Nanobody swaps against RNA 2',3'-cyclic phosphodiesterase

Target, RNA 2',3'-cyclic phosphodiesterase from Candidatus Roizmanbacteria: MQTFLAIDIPINMQSKLASQLRLIKEDYPQFSWVPKANFHITIRYFGEVNNVEKLKKKLDLALFDVPAFYLYSQGAGVFIQRRILLHILFQRQKTLEALAEKVDIAAEGVRYSENPPFVPHLTIARYKIPSRQQYLHLKKKLEHLDIDIEFPVDKVVLYQSIFHAQAPEYKQIAEFPLIKD

Starting nanobody, the first baseline: QVQLQESGGGLVQAGGSLRLSCAASERTSSISIMGWFRQGPGKEREFAAAISTLNGKTYYADSVKGRFTISRDNDKNTVYLQMNSLKPDDTAVYYCAADDFDDWEVVFFAKWYDYWGQGTQVTVSS

In silico complex, binder last:
């Protein structure tokens, strides 16, 4: 099954972000906008996992001592990996960086090992780049976009991605609570 | 421009096997994914399988997992679809598709692929 580890966005912050994006969505209806219910921050994509129970045990051992933390948005940006990936950035969080490293170590031997450096982000839209001018114009608009979300992270969630005609469905496989207080 | 040519389609009895091939006209850094979509009679085009040309990562629709195997020729810009235990429901035109993206969340959707072959008919008789 297609499997990934992620941070959920609280429902109230999903709604707040959707409201903050309303005007830019009207300006770019051609973008493939992520539904607010699918908002998440991917920690690691594992790909097709044959033994999910073994992965759960590895993650339990890797994450048992990770403290909860808080995330603060830091505007919107664009990754240029082959397509436009429009996303929300977050202020640096050392606990999240350490968590991602522990997950990478625990996933050693999982087939999908060639990942880019971990940059926490929340994907909000995708689009094929039609021209350099459109890309530069989008970057300027994003600089003036007022994004303001913040939330506690007290668990991470292992998901199955289920393929549907219009968008993936994410089905929870397991939770990994973080240490509060 | 990348051009894709499928081959290997045909008529086979249920439980049989076929191997499809798709050759790309040139190898470029602008192709990161190659795969197969299929369209059965009266149905919409649906994802079957894909393989990353960068790292060999494979993706399968649930309907074909365990029966179909996608692979690539490291030297020849060619991908193969080995189709085993074929069922009448596998009857479709099979289209090779390719594109320049590295996003596992959208690999299953035809709209993200710019390059398409002409299709090859696979017919599975009962």
């Amino acid at each position: 099954m297609q499997t990934f580890l992620a941070i959920d966005i609280p429902i109230n912050m999903q709604s707040k972000l959707a409201s903050q994006l309303r005007l830019i969505k009207e300006d770019y209806p051609q973008f493939s906008w992520v539904p607010k219910a699918n908002f998440h921050i991917t920690i690691r994509y594992f790909g097709e996992v044959n033994n999910v129970e073994k992965l759960k045990k590895k993650l339990d051992l890797a994450l048992f001592d990770v403290p909860a933390f808080y995330l603060y948005s830091q505007g919107a940006g664009v990754f240029i990996q082959r397509r436009i990936l429009l996303h929300i950035l977050f202020q640096r969080q050392k606990t999240l960086e350490a968590l991602a490293e522990k997950v990478d170590i625990a996933a050693e031997g999982v087939r999908y090992s060639e990942n880019p450096p971990f940059v926490p982000h929340l994907t909000i839209a995708r689009y094929k780049i039609p021209s350099r001018q459109q890309y530069l114009h989008l970057k300027k608009k994003l600089e003036h976009l007022d994004i303001d979300i913040e939330f506690p992270v007290d668990k991470v969630v292992l998901y199955q991605s289920i393929f549907h005609a219009q968008a993936p469905e994410y089905k929870q496989i397991a939770e990994f609570p973080l240490i509060k207080d | 421009q990348v051009q894709l040519q499928e081959s290997g389609g045909g008529l086979v009895q249920a439980g049989g096997s076929l191997r499809l091939s798709c050759a790309a006209s040139e190898r470029t850094s602008s192709i990161s994914i190659m795969g197969w979509f299929r369209q059965g009679p009266g149905k919409e085009r649906e994802f079957a399988a894909a393989i990353s040309t960068l790292n060999g990562k494979t993706y399968y629709a649930d309907s074909v997992k365990g029966r179909f195997t996608i692979s690539r020729d490291n030297d020849k810009n060619t991908v193969y679809l080995q189709m085993n235990s074929l069922k009448p429901d596998d009857t479709a035109v099979y289209y090779c598709a390719a594109d320049d993206f590295d996003d596992w969340e959208v690999v299953f959707f035809a709209k993200w692929y710019d390059y398409w072959g002409q299709g090859t008919q696979v017919t599975v008789s009962s």

Every structure here is a computer prediction, and every gain or loss in binding is a model's score of that predicted interface, not a laboratory measurement. Residues are numbered sequentially along each chain shown.

What happens when two CDR3 residues near the end of the loop change together, K111->Q and D114->E?
Result: This candidate is strongly disfavored by the calculation, so the baseline stays. In the baseline, binder D114 forms salt bridges with the target's R83 and K128, while binder K111 only grazes S32 and K128. The model settles on no reliable pose for the candidate, so its new contacts can't be read. Glutamate keeps the negative charge of D114, so charge at that position doesn't explain the loss, and the two swaps can't be separated.

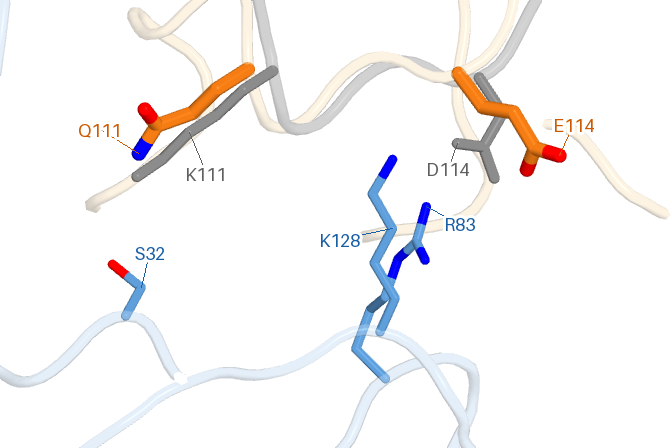
Close-up of D114->E and K111->Q near the target's S32, R83 and K128, with the old side chains gray, the new ones orange and the target blue. Throughout, dashed lines are the polar contacts of just the one model drawn; only those that persist from model to model count as bonds in the text.

Does an aromatic side chain do as well as an acidic one at the start of CDR3, in the swap D99->Y?
Result: The calculation sees no real difference, and the baseline is kept. Binder D99 makes a salt bridge with the target's R83, whereas Y99 finds no lasting partner on the target. Tyrosine has no negative charge to offer the arginine, yet the score hardly moves, which suggests that this salt bridge contributes little to the prediction.

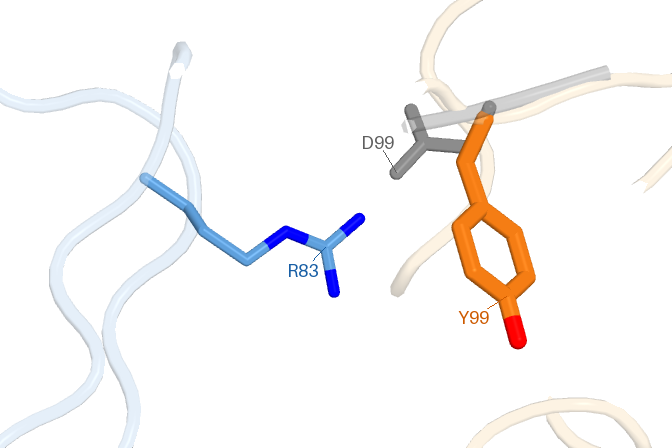
Close-up of D99->Y beside the target's R83, with the old binder laid onto the new pose.

Can two acidic CDR3 residues give way to neutral polar ones, D100->Q with E105->S?
Result: In silico, the candidate underperforms the baseline by a wide margin and is dropped. The baseline's D100 packs against the target's R82 and pairs with its charge; E105 forms a salt bridge with R126 and a hydrogen bond to Y170. Both swaps remove a negative charge that faces an arginine, a likely reason for the loss. The predicted pose is too uncertain to show what replaces those contacts, or which swap matters more.

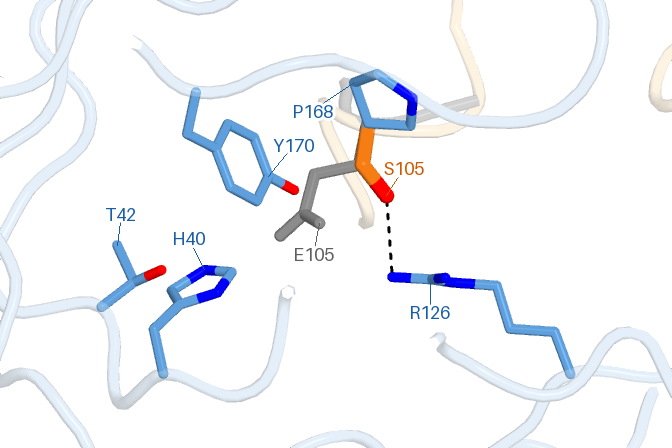
Close-up of E105->S near the target's H40, T42, R126, P168 and Y170.

What if two aromatic residues are replaced at once, Y59->I in CDR2 and W112->D in CDR3?
Result: A large predicted loss, which leaves the baseline in place. Binder Y59 packs on the target's Y45. Binder W112 lies against S32, R126, Y127 and K128, and its backbone hydrogen-bonds to K128. Aspartate is much smaller than tryptophan and probably can't cover the same surface, but the candidate has no dependable pose and the pair can't be untangled.

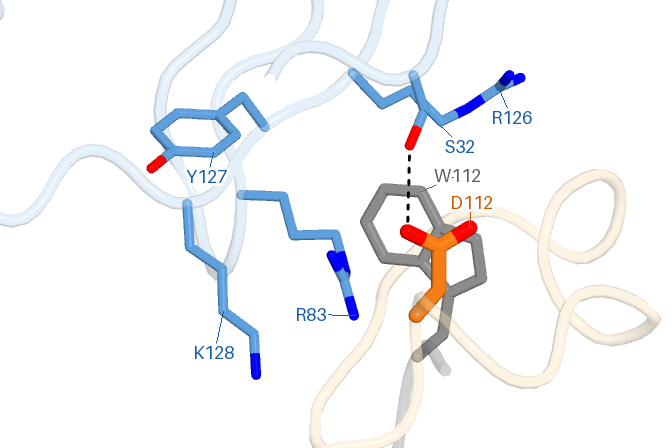
Close-up of W112->D near the target's S32, R83, R126, Y127 and K128.

How does the baseline respond to S29->R in CDR1 combined with E105->A in CDR3?
Result: The pair is disfavored by the calculation, by a plain margin, and isn't carried forward. The backbone of binder S29 hydrogen-bonds to the target's R82, and E105 holds R126 and Y170. Alanine can't form a salt bridge, and arginine brings a positive charge close to another one, so either swap could be at fault. The new pose is too unsure to decide.

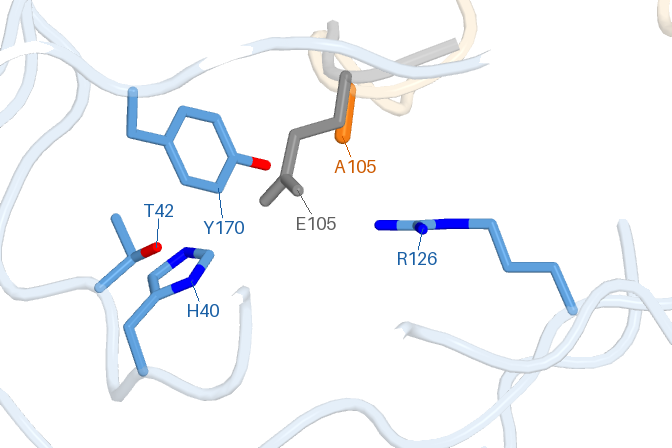
Close-up of E105->A near the target's H40, T42, R126 and Y170.

Is the negative charge at the end of CDR3 needed, or will a small polar residue do, as in D114->S?
Result: The two score about the same, so the baseline doesn't change. D114 has salt bridges to the target's R83 and K128; S114 keeps only a hydrogen bond to K128. Serine is uncharged, so the salt bridges go, but the remaining polar contact may be enough at this position.

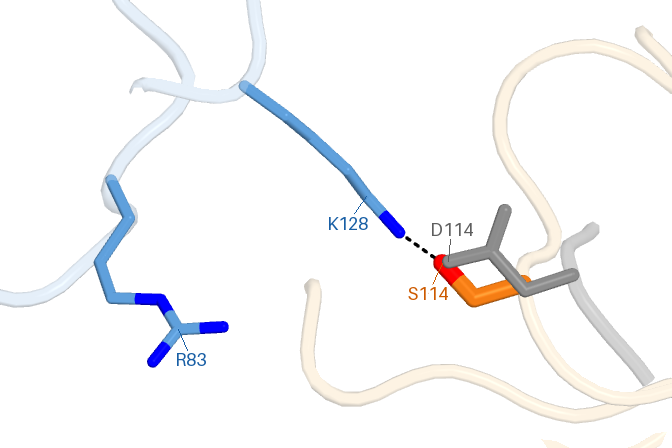
Close-up of D114->S near the target's R83 and K128.

Can a longer, greasier side chain find something to hold in CDR2, through N55->M?
Result: No meaningful change is predicted, and the baseline remains. Binder N55 has only a marginal contact with the target's E114, and M55 packs against that same residue more fully. Methionine is hydrophobic and glutamate is charged, so the extra contact may be worth little.

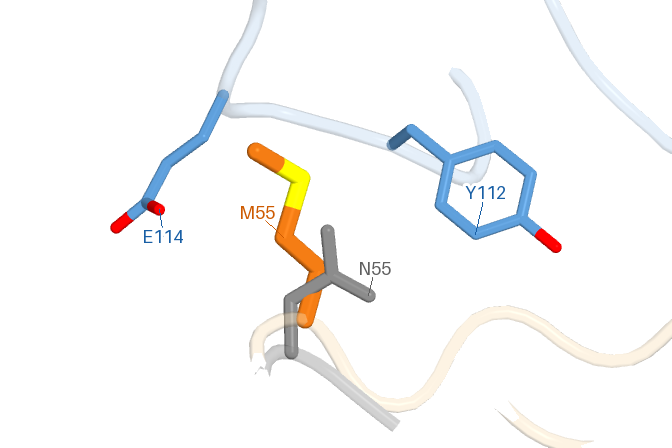
Close-up of N55->M near the target's Y112 and E114.

And if the same CDR2 position takes a negative charge instead, N55->D?
Result: Again the candidate and the baseline are close to level in silico, and the baseline is retained. D55 packs on the target's Y112 in place of N55's slight touch on E114. A new contact without a better score suggests that this spot has little influence on the prediction.

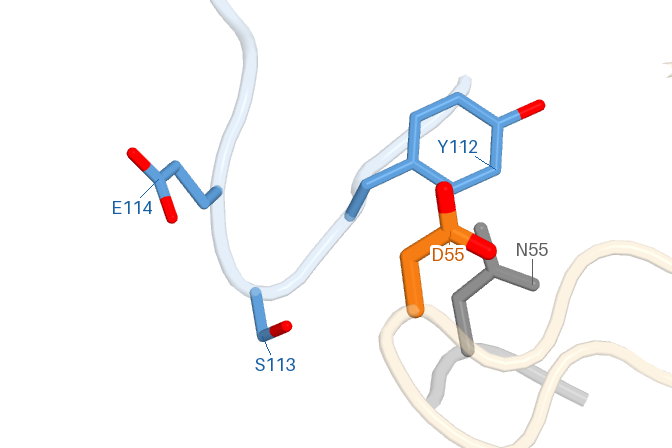
Close-up of N55->D near the target's Y112, S113 and E114.

What do Y59->I in CDR2 and D99->A in CDR3 do as a pair?
Result: The candidate underperforms in silico, clearly though not drastically, and the baseline holds. I59 packs on the target's Q2 rather than on Y45, and A99 loses the salt bridge to R83. Elsewhere, binder E105 gains a hydrogen bond to H40, while W104 stops packing on F4 and the backbone of W112 lets go of K128. Isoleucine lacks the aromatic ring that Y59 sets against Y45, which may contribute, but the two swaps were not tested apart here.

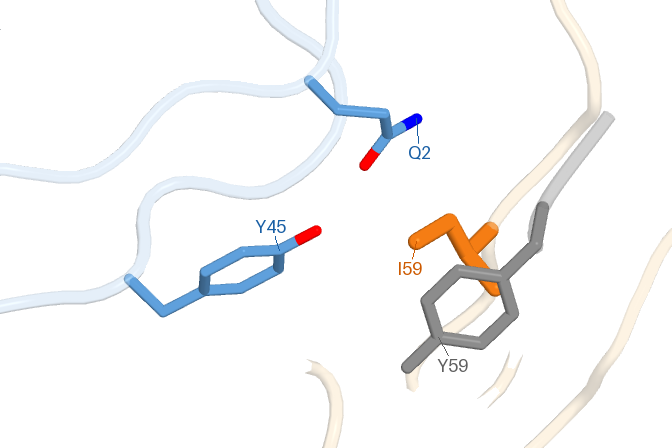
Close-up of Y59->I near the target's Q2 and Y45.

How does CDR3 fare with a longer acid and a polar ring, D100->E together with F108->H?
Result: The pair is strongly favored by the calculation and becomes the new baseline. E100 keeps the salt bridge to the target's R82. F108 packed on Q2 and F163; H108 packs on F163, H164 and P168, and its side chain hydrogen-bonds to the backbone of H164. Binder Y59 also gains F163, F101 gains R82 and E105 gains a hydrogen bond to H40, while F109 loses F163. Histidine can both stack and hydrogen-bond, which may help, but the gain belongs to the pair.

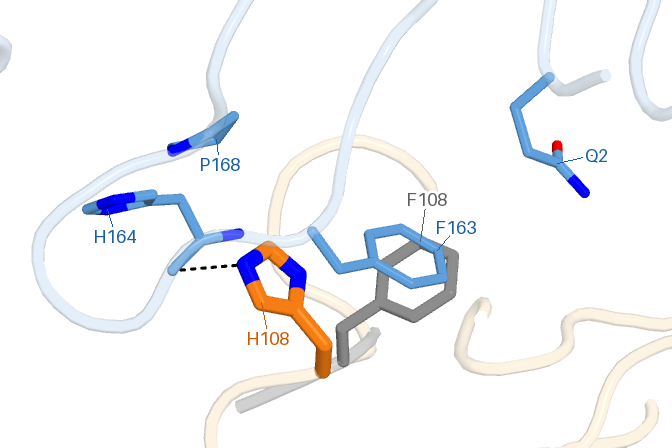
Close-up of F108->H near the target's Q2, F163, H164 and P168.

With E100 and H108 now in the baseline, can the large ring late in CDR3 be replaced by an amide, W112->Q?
Result: The score stays about where it was, so W112 is kept. The tryptophan packs on the target's S32, R83, R126, Y127 and K128, with a backbone hydrogen bond to R83. Q112 packs only on R83, but its side chain hydrogen-bonds there and its backbone reaches both R83 and K128. Those polar contacts may make up for the lost packing.

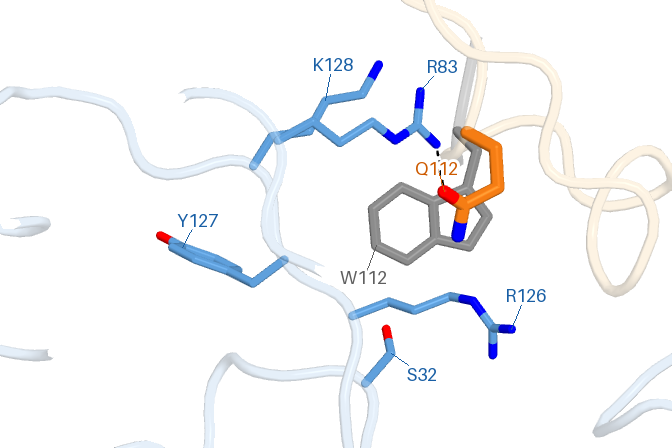
Close-up of W112->Q near the target's S32, R83, R126, Y127 and K128.

What follows from changing two more CDR3 aromatics, F101->D and W104->V?
Result: A steep predicted loss; the baseline stands. Binder F101 packs on the target's R82 and R83, and W104 packs on F4 and Y45. Valine is far smaller than tryptophan and has no ring, so poorer cover of F4 and Y45 is a reasonable suspicion. Without a trustworthy pose, the share of each swap stays unknown.

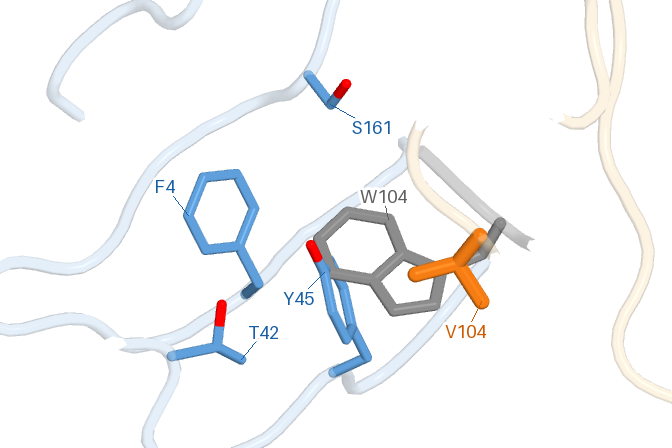
Close-up of W104->V near the target's F4, T42, Y45 and S161.

Does the baseline keep its standing with E100->D and H108->M?
Result: It does, as this candidate is disfavored by the calculation and set aside. D100 still pairs with the target's R82 and also packs on it. M108 keeps F163 but loses H164 and P168, including the hydrogen bond to the H164 backbone. Binder D103 adds packing on R126, and F101 loses R82. Methionine's side chain can't replace histidine's hydrogen bond, a possible cause, though the swaps came together.

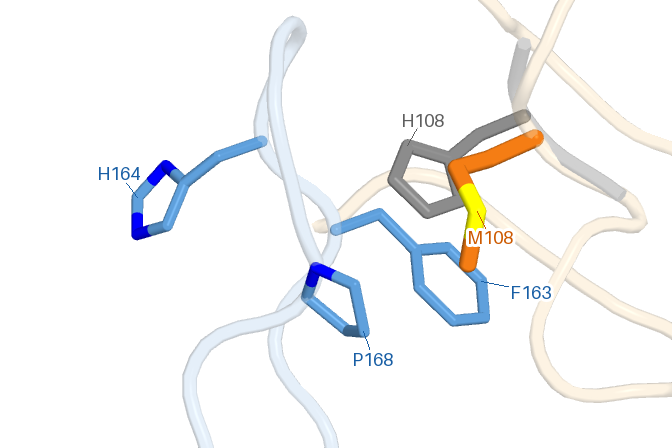
Close-up of H108->M near the target's F163, H164 and P168.

What does one added hydroxyl do in CDR3, in F101->Y?
Result: Nothing the calculation can clearly distinguish, so the baseline is unchanged. F101 packs on the target's R82 and R83; Y101 packs on both and on Q81, and its side chain hydrogen-bonds to the backbone of R82 and R83. The contacts look richer, and they don't explain why the score fails to rise.

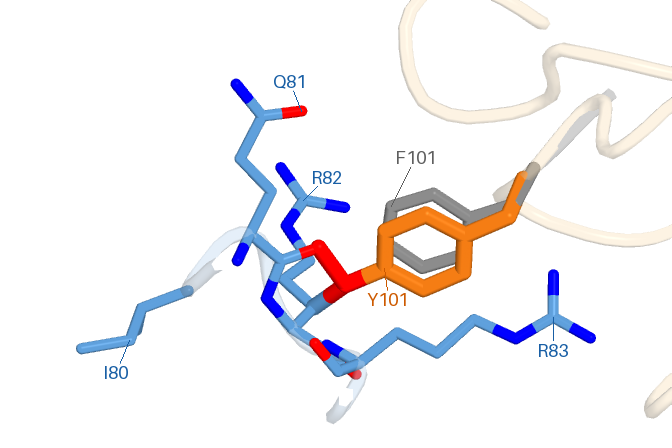
Close-up of F101->Y near the target's I80, Q81, R82 and R83.

Can a small polar residue stand in for the CDR2 tyrosine, with Y59->T as the only swap?
Result: The candidate falls far behind in silico, and the baseline keeps Y59. The tyrosine packs on the target's Y45 and F163, whereas T59 packs on and hydrogen-bonds to Q2 instead. Binder E105 gains a hydrogen bond to T42, but W104 loses F4. Threonine has no aromatic ring to lay against Y45 and F163, which probably accounts for much of the loss.

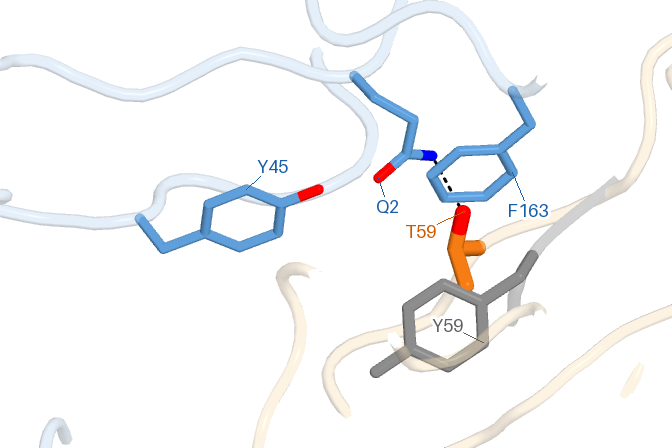
Close-up of Y59->T near the target's Q2, Y45 and F163.

How do Y59->N in CDR2 and H108->D in CDR3 perform together?
Result: Very poorly by the calculation, and the baseline is left alone. Y59 and H108 both pack on the target's F163, and H108 also hydrogen-bonds to the H164 backbone. Both replacements are polar and lack a ring, so weaker cover of F163 is a likely factor. The pose is too uncertain to confirm this or to divide the blame.

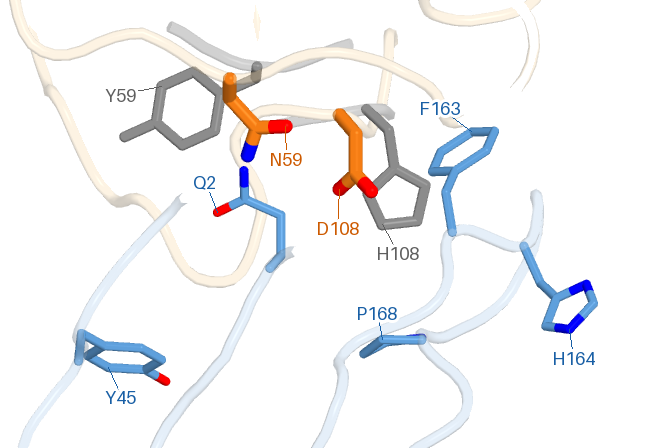
Close-up of H108->D and Y59->N near the target's Q2, Y45, F163, H164 and P168.

Is one acid as good as another in the middle of CDR3, in D103->E?
Result: Not here: a plain predicted loss, and D103 stays in the baseline. E103 keeps the salt bridge to the target's R126 and even packs on it, while binder W112 loses its contact with S32. Glutamate's extra length may disturb the neighborhood, but the contacts account for the loss only weakly.

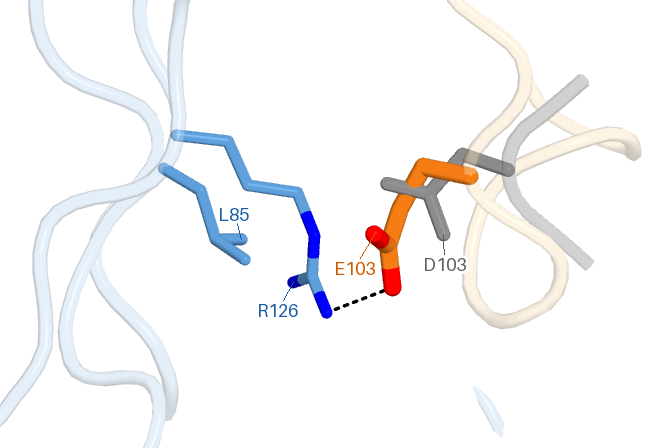
Close-up of D103->E near the target's L85 and R126.

What does CDR2 gain or lose when a charged chain becomes an aromatic one, K57->F?
Result: The candidate outperforms the baseline in silico, by a plain margin, and replaces it. K57 packs only on the target's Y45, while F57 packs on Y45, F46 and G47. Binder H108 and F109 both give up P168. A flat hydrophobic ring probably suits this patch better than a charged lysine, enough to outweigh those losses.

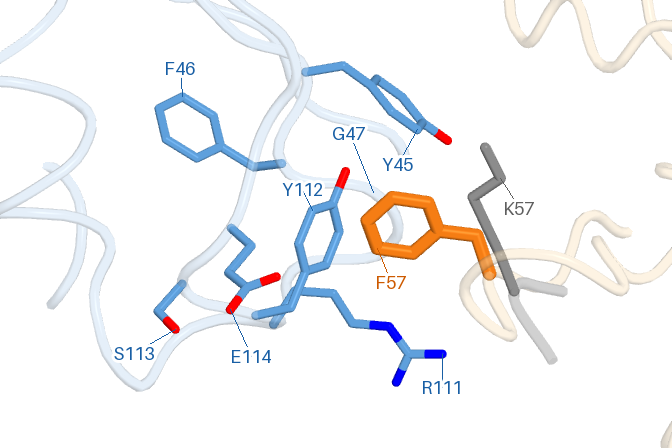
Close-up of K57->F near the target's Y45, F46, G47, R111, Y112, S113 and E114.

Which design ends up ahead? It is the one carrying D100->E, F108->H and K57->F, and it is favored over the starting nanobody by a large predicted margin.

Final design: QVQLQESGGGLVQAGGSLRLSCAASERTSSISIMGWFRQGPGKEREFAAAISTLNGFTYYADSVKGRFTISRDNDKNTVYLQMNSLKPDDTAVYYCAADEFDDWEVVHFAKWYDYWGQGTQVTVSS

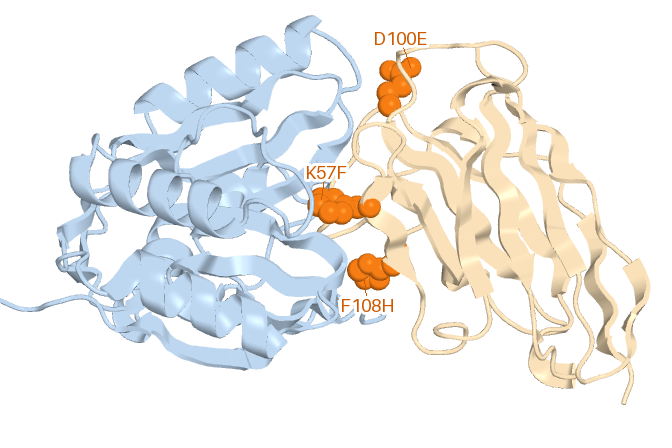
The whole final complex, with the target pale blue, the binder pale orange and the side chains that differ from the start shown as orange spheres.

What, then, does this target want from a binder? The predictions favor aromatic cover from CDR2 and acidic or hydrogen-bonding reach from CDR3. At position 59, tyrosine on the target's Y45 and F163 is the best supported choice: threonine alone costs a great deal, and isoleucine and asparagine appear only in losing pairs. At 57, phenylalanine is favored over lysine. W104, against F4, T42 and Y45, looks worth keeping, though its only replacement came with a second swap.

The target's R82, R83, R126 and K128 call for negative charge, but not equally at every position. Aspartate is favored over glutamate at 103. An acid at 100 and glutamate at 105 look sensible, with doubt, since both were changed only in pairs. Positions 99 and 114 are more forgiving, as tyrosine and serine respectively cost almost nothing. At 108, histidine sits in the favored designs, but its own share is unproven.

Some positions matter less than their contacts suggest. Glutamine at 112, tyrosine at 101, and methionine or aspartate at 55 all leave the score nearly level. What the predictions advise against is losing the ring at 59, lengthening the acid at 103, or stripping acids that face arginines at several places at once. They also warn that an added contact is not, by itself, a predicted gain.